# Shaping a minibinder against a PASTA domain-containing protein

Our target was a PASTA domain-containing protein from Streptomycetaceae, possibly just one domain of it. Its binding site combined hydrophobic patches, an exposed strand and scattered charges.

Target sequence: MPSFVGQGLQTAQDGAQEAGYFNLASSDSLGRGRMQILDRDWQVCFQDPAPGHASTDTKVTFGVVKIEENCPPAPISSDVPSASNNNPTPNVIGKSANVARAAFPSNASVRSQDVSGSGRAVLVESNWQVCTQTPAGGSPYNGQPVLLGVVKFGESCP

Starting 65-residue minibinder: DLEVLEEEEIEGVRIRIYRTRSGRLVLAWRYDGIWFARVFGYNNVNHRFPSRRASLRFLRRVLAQ

Modelled complex:
Amino acid sequence: MPSFVGQGLQTAQDGAQEAGYFNLASSDSLGRGRMQILDRDWQVCFQDPAPGHASTDTKVTFGVVKIEENCPPAPISSDVPSASNNNPTPNVIGKSANVARAAFPSNASVRSQDVSGSGRAVLVESNWQVCTQTPAGGSPYNGQPVLLGVVKFGESCP
Amino acid sequence: DLEVLEEEEIEGVRIRIYRTRSGRLVLAWRYDGIWFARVFGYNNVNHRFPSRRASLRFLRRVLAQ
Repeated sequence: MPSFVGQGLQTAQDGAQEAGYFNLASSDSLGRGRMQILDRDWQVCFQDPAPGHASTDTKVTFGVVKIEENCPPAPISSDVPSASNNNPTPNVIGKSANVARAAFPSNASVRSQDVSGSGRAVLVESNWQVCTQTPAGGSPYNGQPVLLGVVKFGESCP
Repeated sequence: DLEVLEEEEIEGVRIRIYRTRSGRLVLAWRYDGIWFARVFGYNNVNHRFPSRRASLRFLRRVLAQ
């Protein structure tokens, strides 16, 4: 297992395949749940497994940030405290809609709506960041329907 | 059970969206001469193909699941 930390994600994936590792995944090290579509736009901050001995059939996961971002000292978890009755509603502002949904019980009604004014359908939740939420973060959660106002990553919240 | 083909732009790239028979999302796109596919709810592997034909063969196989 070579060292890939500090490389661009595309270079790291190419290098891993040349070394015989084909089971490759990536994740957002800032915990926002962003997808890595343009590999050249991301840099590797962390790798699992670490450099050294590893079977070539092992899964390799790259922890990444955008090339204009700084690597955090450790991967930031996308976990948000789970909502439950009589506990505060978690704050999911700035997370992807995918991460935000996971913060609520599996039986909760969670909807995402494009609030940019463009009326687009929200299809790939990892592409969209949360601008607004109902119920508000910190308010009591009693199983109410959850409404997320979202825009794509890279867009400004209105 | 027909798959619904939709499109979404992600990071400036036009992404084709499919759904398997079991309901999983599958994304397909092309960037820098490489064809990619990603199957959600499995292991989050980014599949890379050197040709459109190879990617379509993979997609046909996965979408039947």

At the outset, the binder's strands covered target Met35, Ile37, Leu38, Leu123 and Val124, with polar contacts alongside. Each design altered the baseline, meaning the best binder so far. All structures were generated by computer, and the effects on binding were predicted from them rather than measured.

## 1. Asn46Leu + Arg48Ile

Asn46Leu + Arg48Ile was predicted to weaken binding greatly. In the binder's fifth strand, Asn46 had paired backbones with target Leu24, while Arg48 formed salt bridges with target Asp14 and Asp39. No reliable pose emerged. Losing the positive charge was a plausible cause, though neither substitution was tested alone.

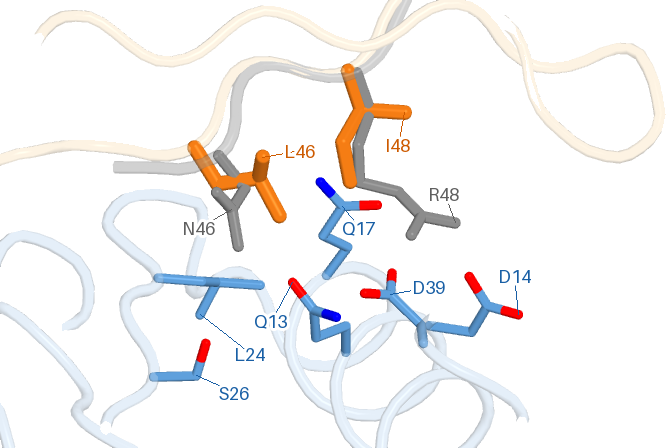
Asn46Leu + Arg48Ile is overlaid on the earlier pose, with old side chains gray, new ones orange, and target residues, including Asp14, Leu24 and Asp39, blue. Here and below, any dashes link polar atoms that lie close in one sampled model; a bond that most other predictions lack is treated as absent in the text.

## 2. Glu8Met

On the first strand, Glu8Met was predicted to diminish binding sharply. The glutamate had hydrogen-bonded to target Asn127, Trp128 and the Val124 backbone. Methionine offered similar length without the carboxylate, which may explain why the binder could not be placed confidently.

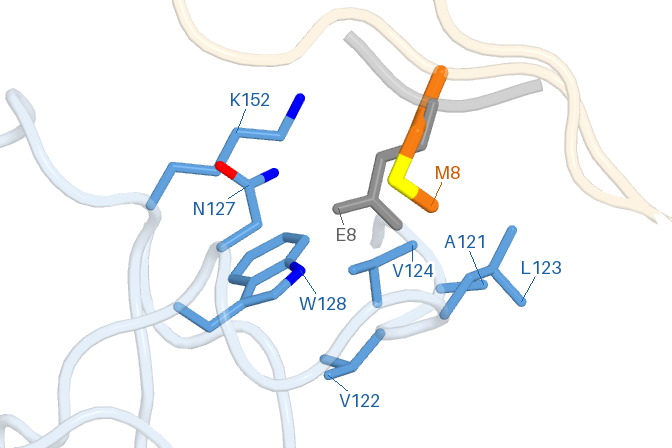
Glu8Met is overlaid on the earlier pose near target Val124, Asn127 and Trp128.

## 3. Val45Glu

Val45Glu was predicted to weaken binding severely. This fifth-strand valine had only grazed target Phe22, Asn23 and Leu24. With so little contact to lose and no dependable new pose, the cause remained unclear.

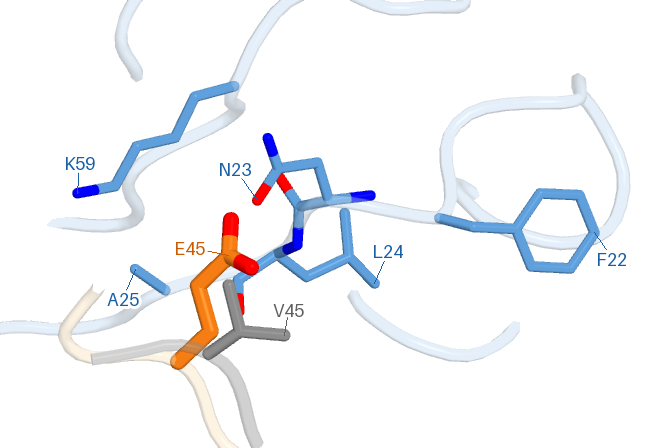
Val45Glu is overlaid on the earlier pose beside target Phe22, Asn23 and Leu24.

## 4. Phe36Tyr

Phe36Tyr left predicted binding essentially unchanged and was not kept. The fourth-strand phenylalanine had brushed target Asp39, and tyrosine found no lasting partner despite its added hydroxyl.

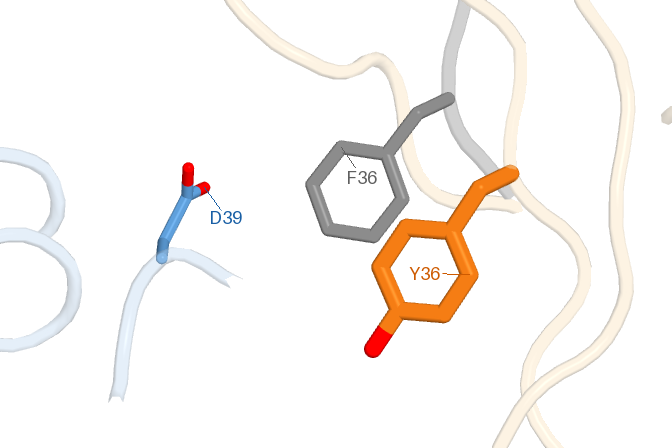
Phe36Tyr appears with target Asp39.

## 5. Glu11Ser + Val45Lys

Together, Glu11Ser + Val45Lys were predicted to diminish binding greatly. From a binder loop, Glu11 had formed a salt bridge with target Lys66 and hydrogen bonds with target Trp42 and the Ile37 and Leu38 backbones. Serine was probably too short to replace it, but the pose was uncertain and the new lysine could also have mattered.

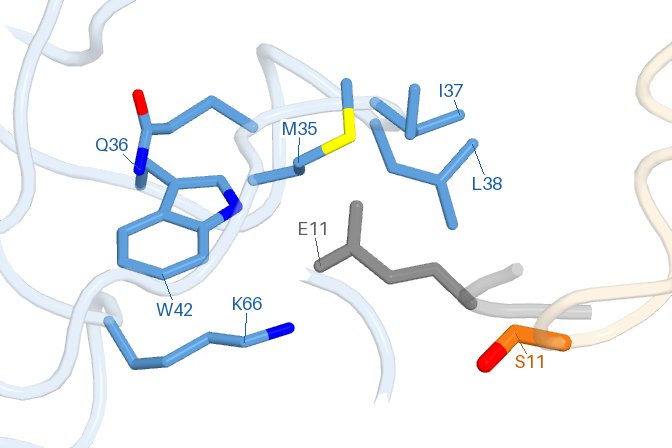
Glu11Ser is overlaid on the earlier pose near target Ile37, Leu38, Trp42 and Lys66.

## 6. Phe40Pro

Phe40Pro was predicted to strengthen binding and became the baseline. This loop phenylalanine had rested against target Met35 and Val124, whereas proline kept only Met35. The contacts therefore did not explain the gain. Perhaps proline's restricted backbone favored a useful loop shape.

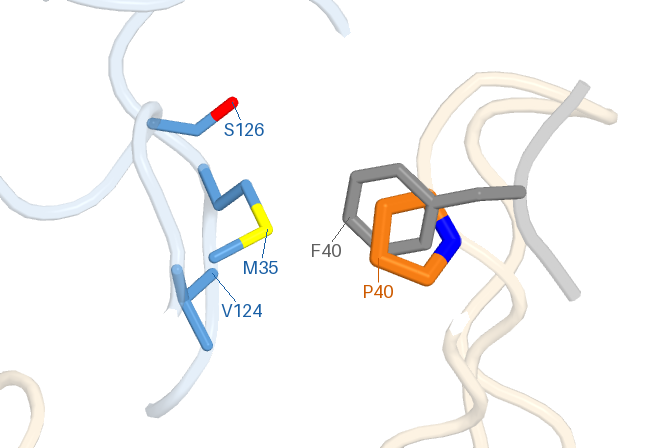
Phe40Pro appears with target Met35, Val124 and Ser126.

## 7. Glu8Phe + Pro40Ala

Glu8Phe + Pro40Ala was predicted to weaken binding drastically. Phenylalanine could not reproduce the glutamate's hydrogen bonds to target Asn127, Trp128 and nearby backbone, while alanine removed the proline ring lying against target Met35. Either change might have contributed to the absence of a credible pose.

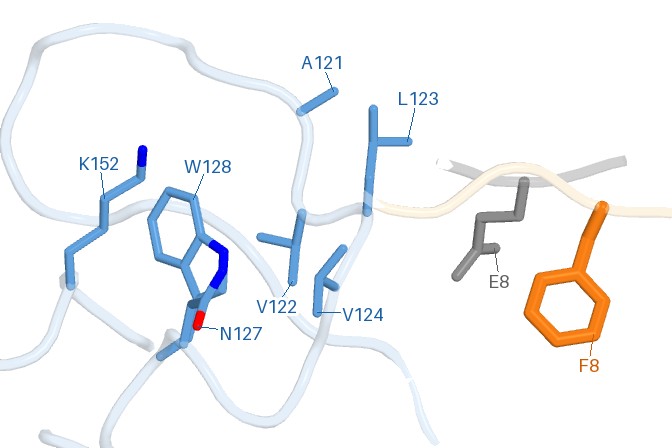
Glu8Phe appears with target Leu123, Val124, Asn127 and Trp128.

## 8. Glu8Met + Glu11Phe + Asn44Ser

The combination Glu8Met + Glu11Phe + Asn44Ser was predicted to diminish binding severely. Both hydrogen-bonding glutamates became hydrophobic, and the loop residue paired with target Ser26's backbone changed too. No trustworthy pose remained, plausibly because polar target groups had lost their partners.

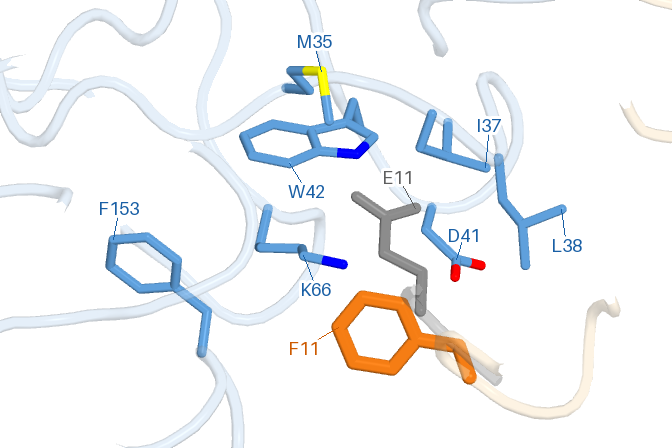
Glu11Phe is overlaid on the earlier pose near target Ile37, Trp42 and Lys66.

## 9. Glu8Ile

By itself, Glu8Ile was predicted to weaken binding greatly. Isoleucine might have seemed a match for target Leu123 and Val124, yet the binder found no convincing placement. Alongside the methionine and phenylalanine results, this suggested that the baseline's pose relied on Glu8's hydrogen bonds.

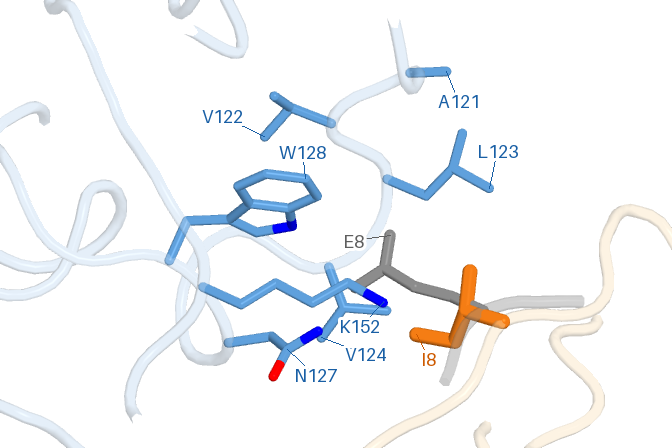
Glu8Ile is overlaid on the earlier pose beside target Leu123, Val124 and Trp128.

## 10. Glu6Arg + Asn44Ser

Glu6Arg + Asn44Ser was predicted to diminish binding sharply. First-strand Glu6 had leaned on target Leu123, and binder Asn44 had shared a backbone hydrogen bond with target Ser26. Neither contact obviously required the original side chain, so without a reliable pose the loss went unexplained.

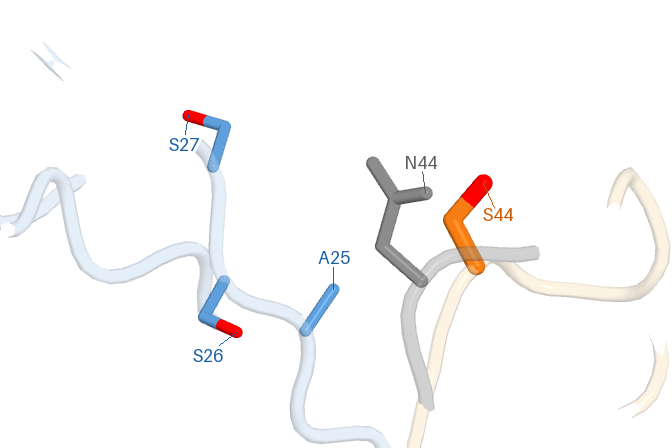
Asn44Ser is overlaid on the earlier pose along target Ala25, Ser26 and Ser27.

## 11. Phe36Tyr + Tyr42Pro

Phe36Tyr + Tyr42Pro was predicted to boost binding, and both were carried forward. Loop residue 42, previously without a stable partner, now hydrogen-bonded through its backbone to target Lys59. Binder Arg38 also gained a hydrogen bond to target Gln36's backbone. Tyr36 made no persistent contact and had been neutral earlier, but the proline was never tested alone.

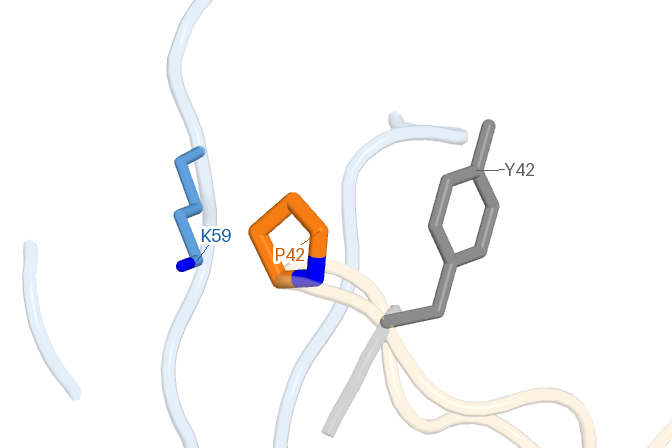
Tyr42Pro appears near target Lys59, with the old binder overlaid on the new pose.

## 12. Thr20Ser + Pro42Glu + Phe58Tyr

Thr20Ser + Pro42Glu + Phe58Tyr was predicted to weaken binding. Position 42 lost its backbone bond to target Lys59, and glutamate formed no salt bridge in return. Binder positions 20, in the second strand, and 58, in the helix, had no consistent target contact before or after, though they might have affected the fold.

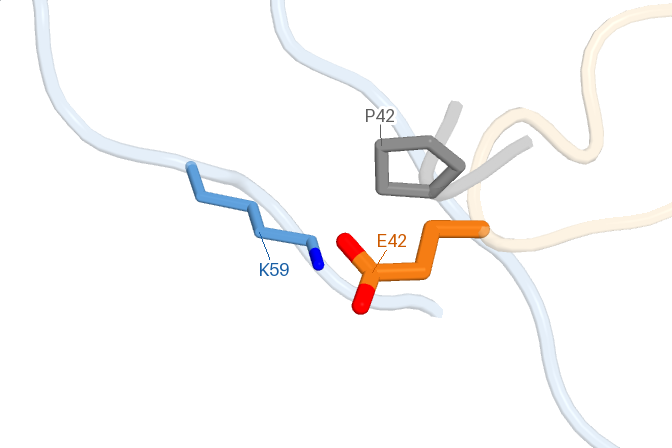
Pro42Glu appears with target Lys59.

## 13. Arg38Asn + Asn44Gly + Val45Glu

Arg38Asn + Asn44Gly + Val45Glu was predicted to strengthen binding greatly, giving us a new baseline. The pose shifted. Where Val45 had touched target Gln13 and Leu24, Glu45 lay against target Ala25 and formed a salt bridge with target Lys59. Binder Asn38 retained contact with target Met35, while Gly44 gave up the bond to target Ser26 and merely skimmed neighboring Ser27.

Elsewhere, binder Val13, Ile15 and Trp29 gained contacts with target Ile37, and binder Glu8 lost hydrogen bonds that had seemed essential. Recall that Val45Glu alone had fared very badly. Its value apparently depended on the surrounding residues and pose.

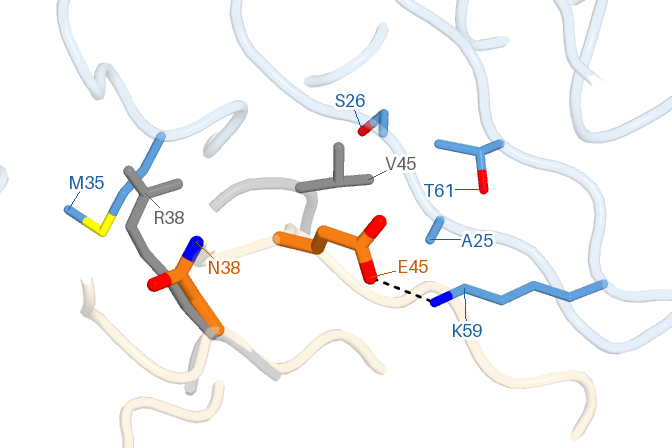
Val45Glu and Arg38Asn appear near target Ala25, Met35 and Lys59, with the old binder overlaid on the new pose.

## 14. Gly41Ser

With Gly41Ser, predicted binding held about level, so the baseline stayed. The loop glycine's backbone hydrogen bond to target Asn98 gave way to a glancing contact, suggesting that this bond contributed little.

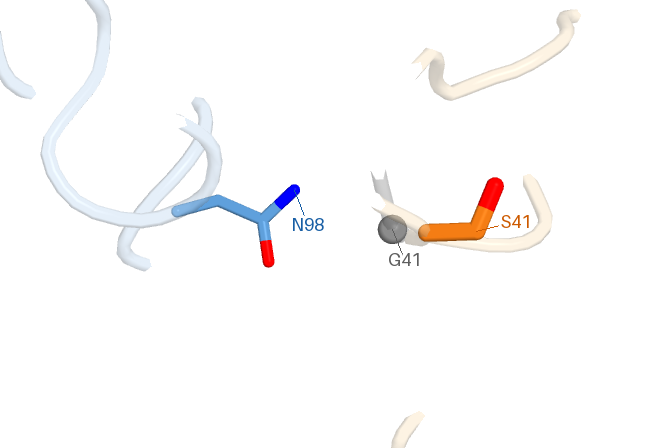
Gly41Ser appears with target Asn98.

## 15. Glu6His + Glu8Ser + Arg48Glu

Glu6His + Glu8Ser + Arg48Glu was predicted to diminish binding drastically. Binder Glu6 had contacted target Leu123, and Glu8 was by now only lightly engaged. Binder Arg48, however, had bridged target Asp14 and Asp39 and hydrogen-bonded to target Gln17. Charge repulsion was a reasonable suspect, although no dependable pose emerged and that substitution was not isolated.

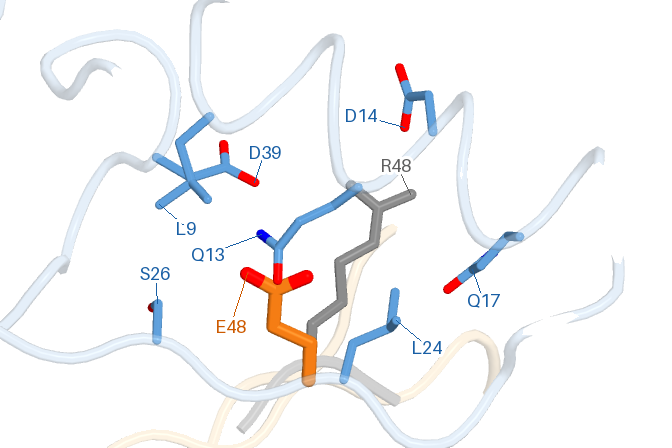
Arg48Glu is overlaid on the earlier pose near target Asp14, Gln17 and Asp39.

## 16. Leu27Ile + Asn38Gln + Glu45Ala

Leu27Ile + Asn38Gln + Glu45Ala was predicted to weaken binding by a wide margin. Alanine lost the salt bridge to target Lys59, glutamine scarcely reached target Met35, and isoleucine kept Met35 but lost target Val124. Binder Pro42 and Asn46 also lost contacts. New ones from binder Glu8 and Glu9 apparently could not compensate.

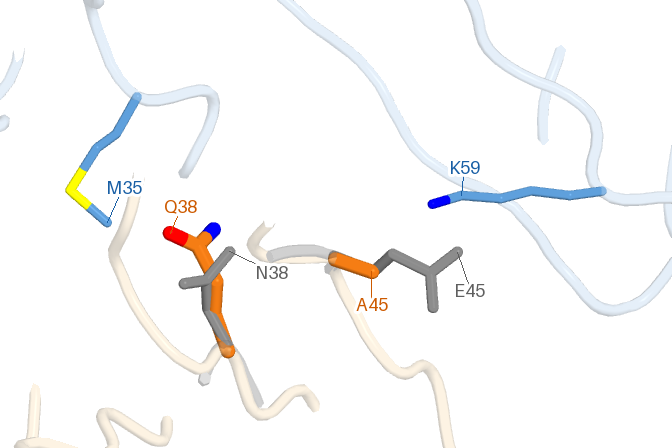
Glu45Ala and Asn38Gln appear near target Met35 and Lys59, with the old binder overlaid on the new pose.

## 17. Pro40Ala + Pro50Ser

Pro40Ala + Pro50Ser made little difference to predicted binding and was set aside. Both positions lay in loops. Residue 40 still only grazed target Asn98, and Ser50 rested on target Phe22 as proline had. Neither ring seemed necessary in this pose.

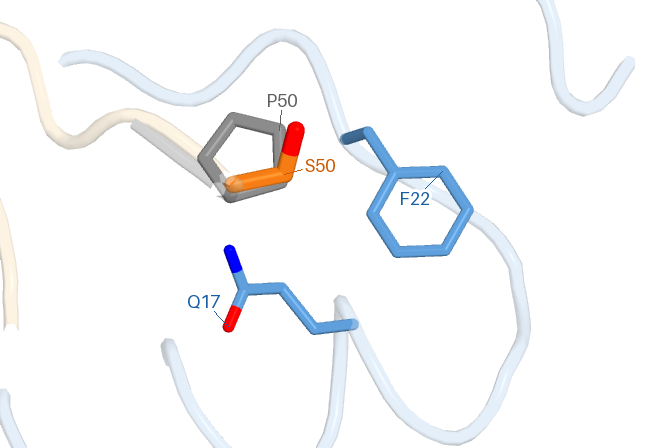
Pro50Ser appears with target Gln17 and Phe22.

## 18. Leu27Val

In the third strand, Leu27Val was predicted to boost binding, and it joined the baseline. Valine gave up target Met35 but kept target Val124, while binder Leu25 gained contact with target Leu123. The smaller side chain may have let the sheet settle more closely. Isoleucine, similarly branched but larger, had lost Val124, albeit alongside other substitutions.

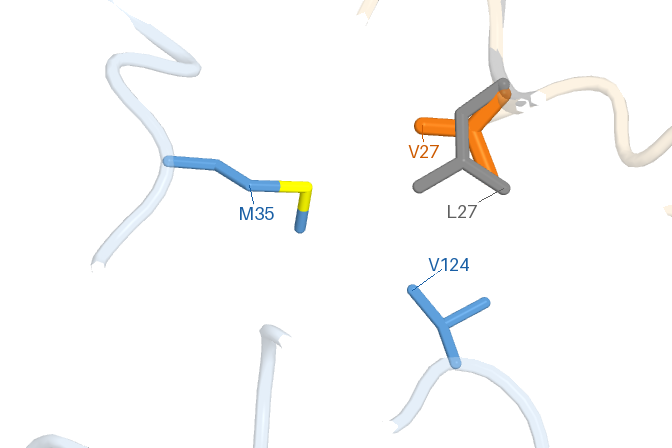
Leu27Val appears with target Met35 and Val124.

## 19. Leu25Gly + Pro42Lys

Leu25Gly + Pro42Lys was predicted to diminish binding. Glycine removed the third strand's contact with target Leu123. Lysine formed a salt bridge with target Asp79, but surrendered proline's backbone bond to target Ser78 and its packing against target Ala102. Binder Arg48 also lost target Asp39. The new charge pairing seemingly did not repay these losses.

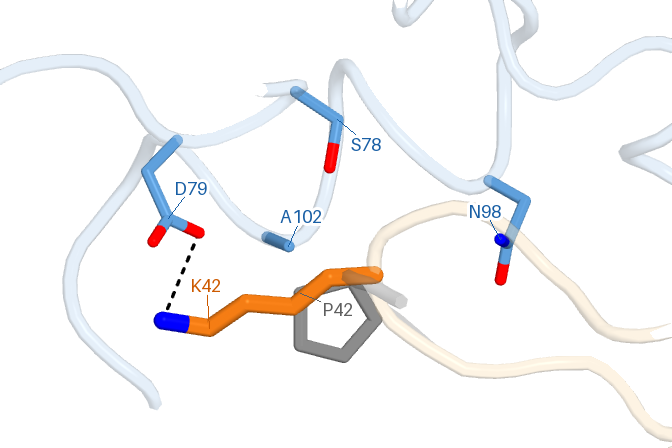
Pro42Lys appears with target Ser78, Asp79 and Ala102.

## What the predictions favored

The best binder was design 18: DLEVLEEEEIEGVRIRIYRTRSGRLVVAWRYDGIWYANVPGPNGENHRFPSRRASLRFLRRVLAQ

It carried Leu27Val + Phe36Tyr + Arg38Asn + Phe40Pro + Tyr42Pro + Asn44Gly + Val45Glu. Together, these were predicted to strengthen binding greatly over the start, with a confidently modelled interface.

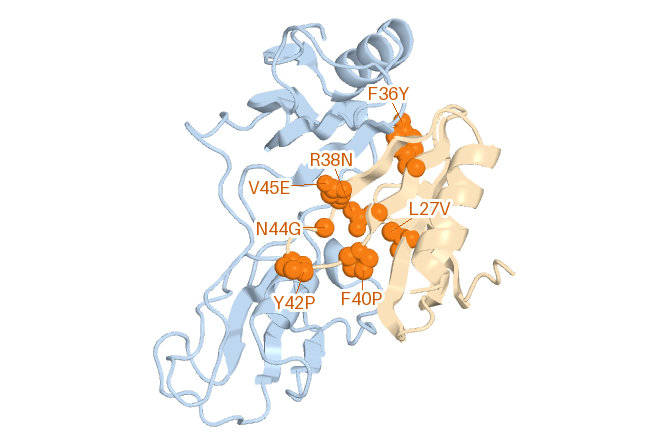
The final complex shows the target in pale blue and the binder in pale orange, with side chains that differ from the start as orange spheres.

So what did this target want? The predictions favored a hydrophobic sheet face. Binder Ile10, Val13, Ile15, Trp29 and Tyr31 covered target Ile37 and Leu38, while binder Ile17, Leu25 and a compact Val27 met target Leu123 and Val124. Of these, only positions 25 and 27 were varied.

Around that face, they favored complementary charges: arginine at binder position 48 for target Asp14 and Asp39, and, in the shifted pose, glutamate at 45 for target Lys59. Binder Asn46 paired backbones with target Ser26, Asn38 lay against target Met35, and Pro42 fitted beside target Ser78 and Ala102.

The predictions disfavored designs that removed Arg48, put a charge at 42, or stripped back Leu25 or Glu45, though all of these changes came in combinations. They also disfavored hydrophobic replacements for Glu8, and designs lacking Glu11, in the early pose, where both made hydrogen bonds absent from the final interface. Each side chain's predicted value had to be judged in the pose it occupied.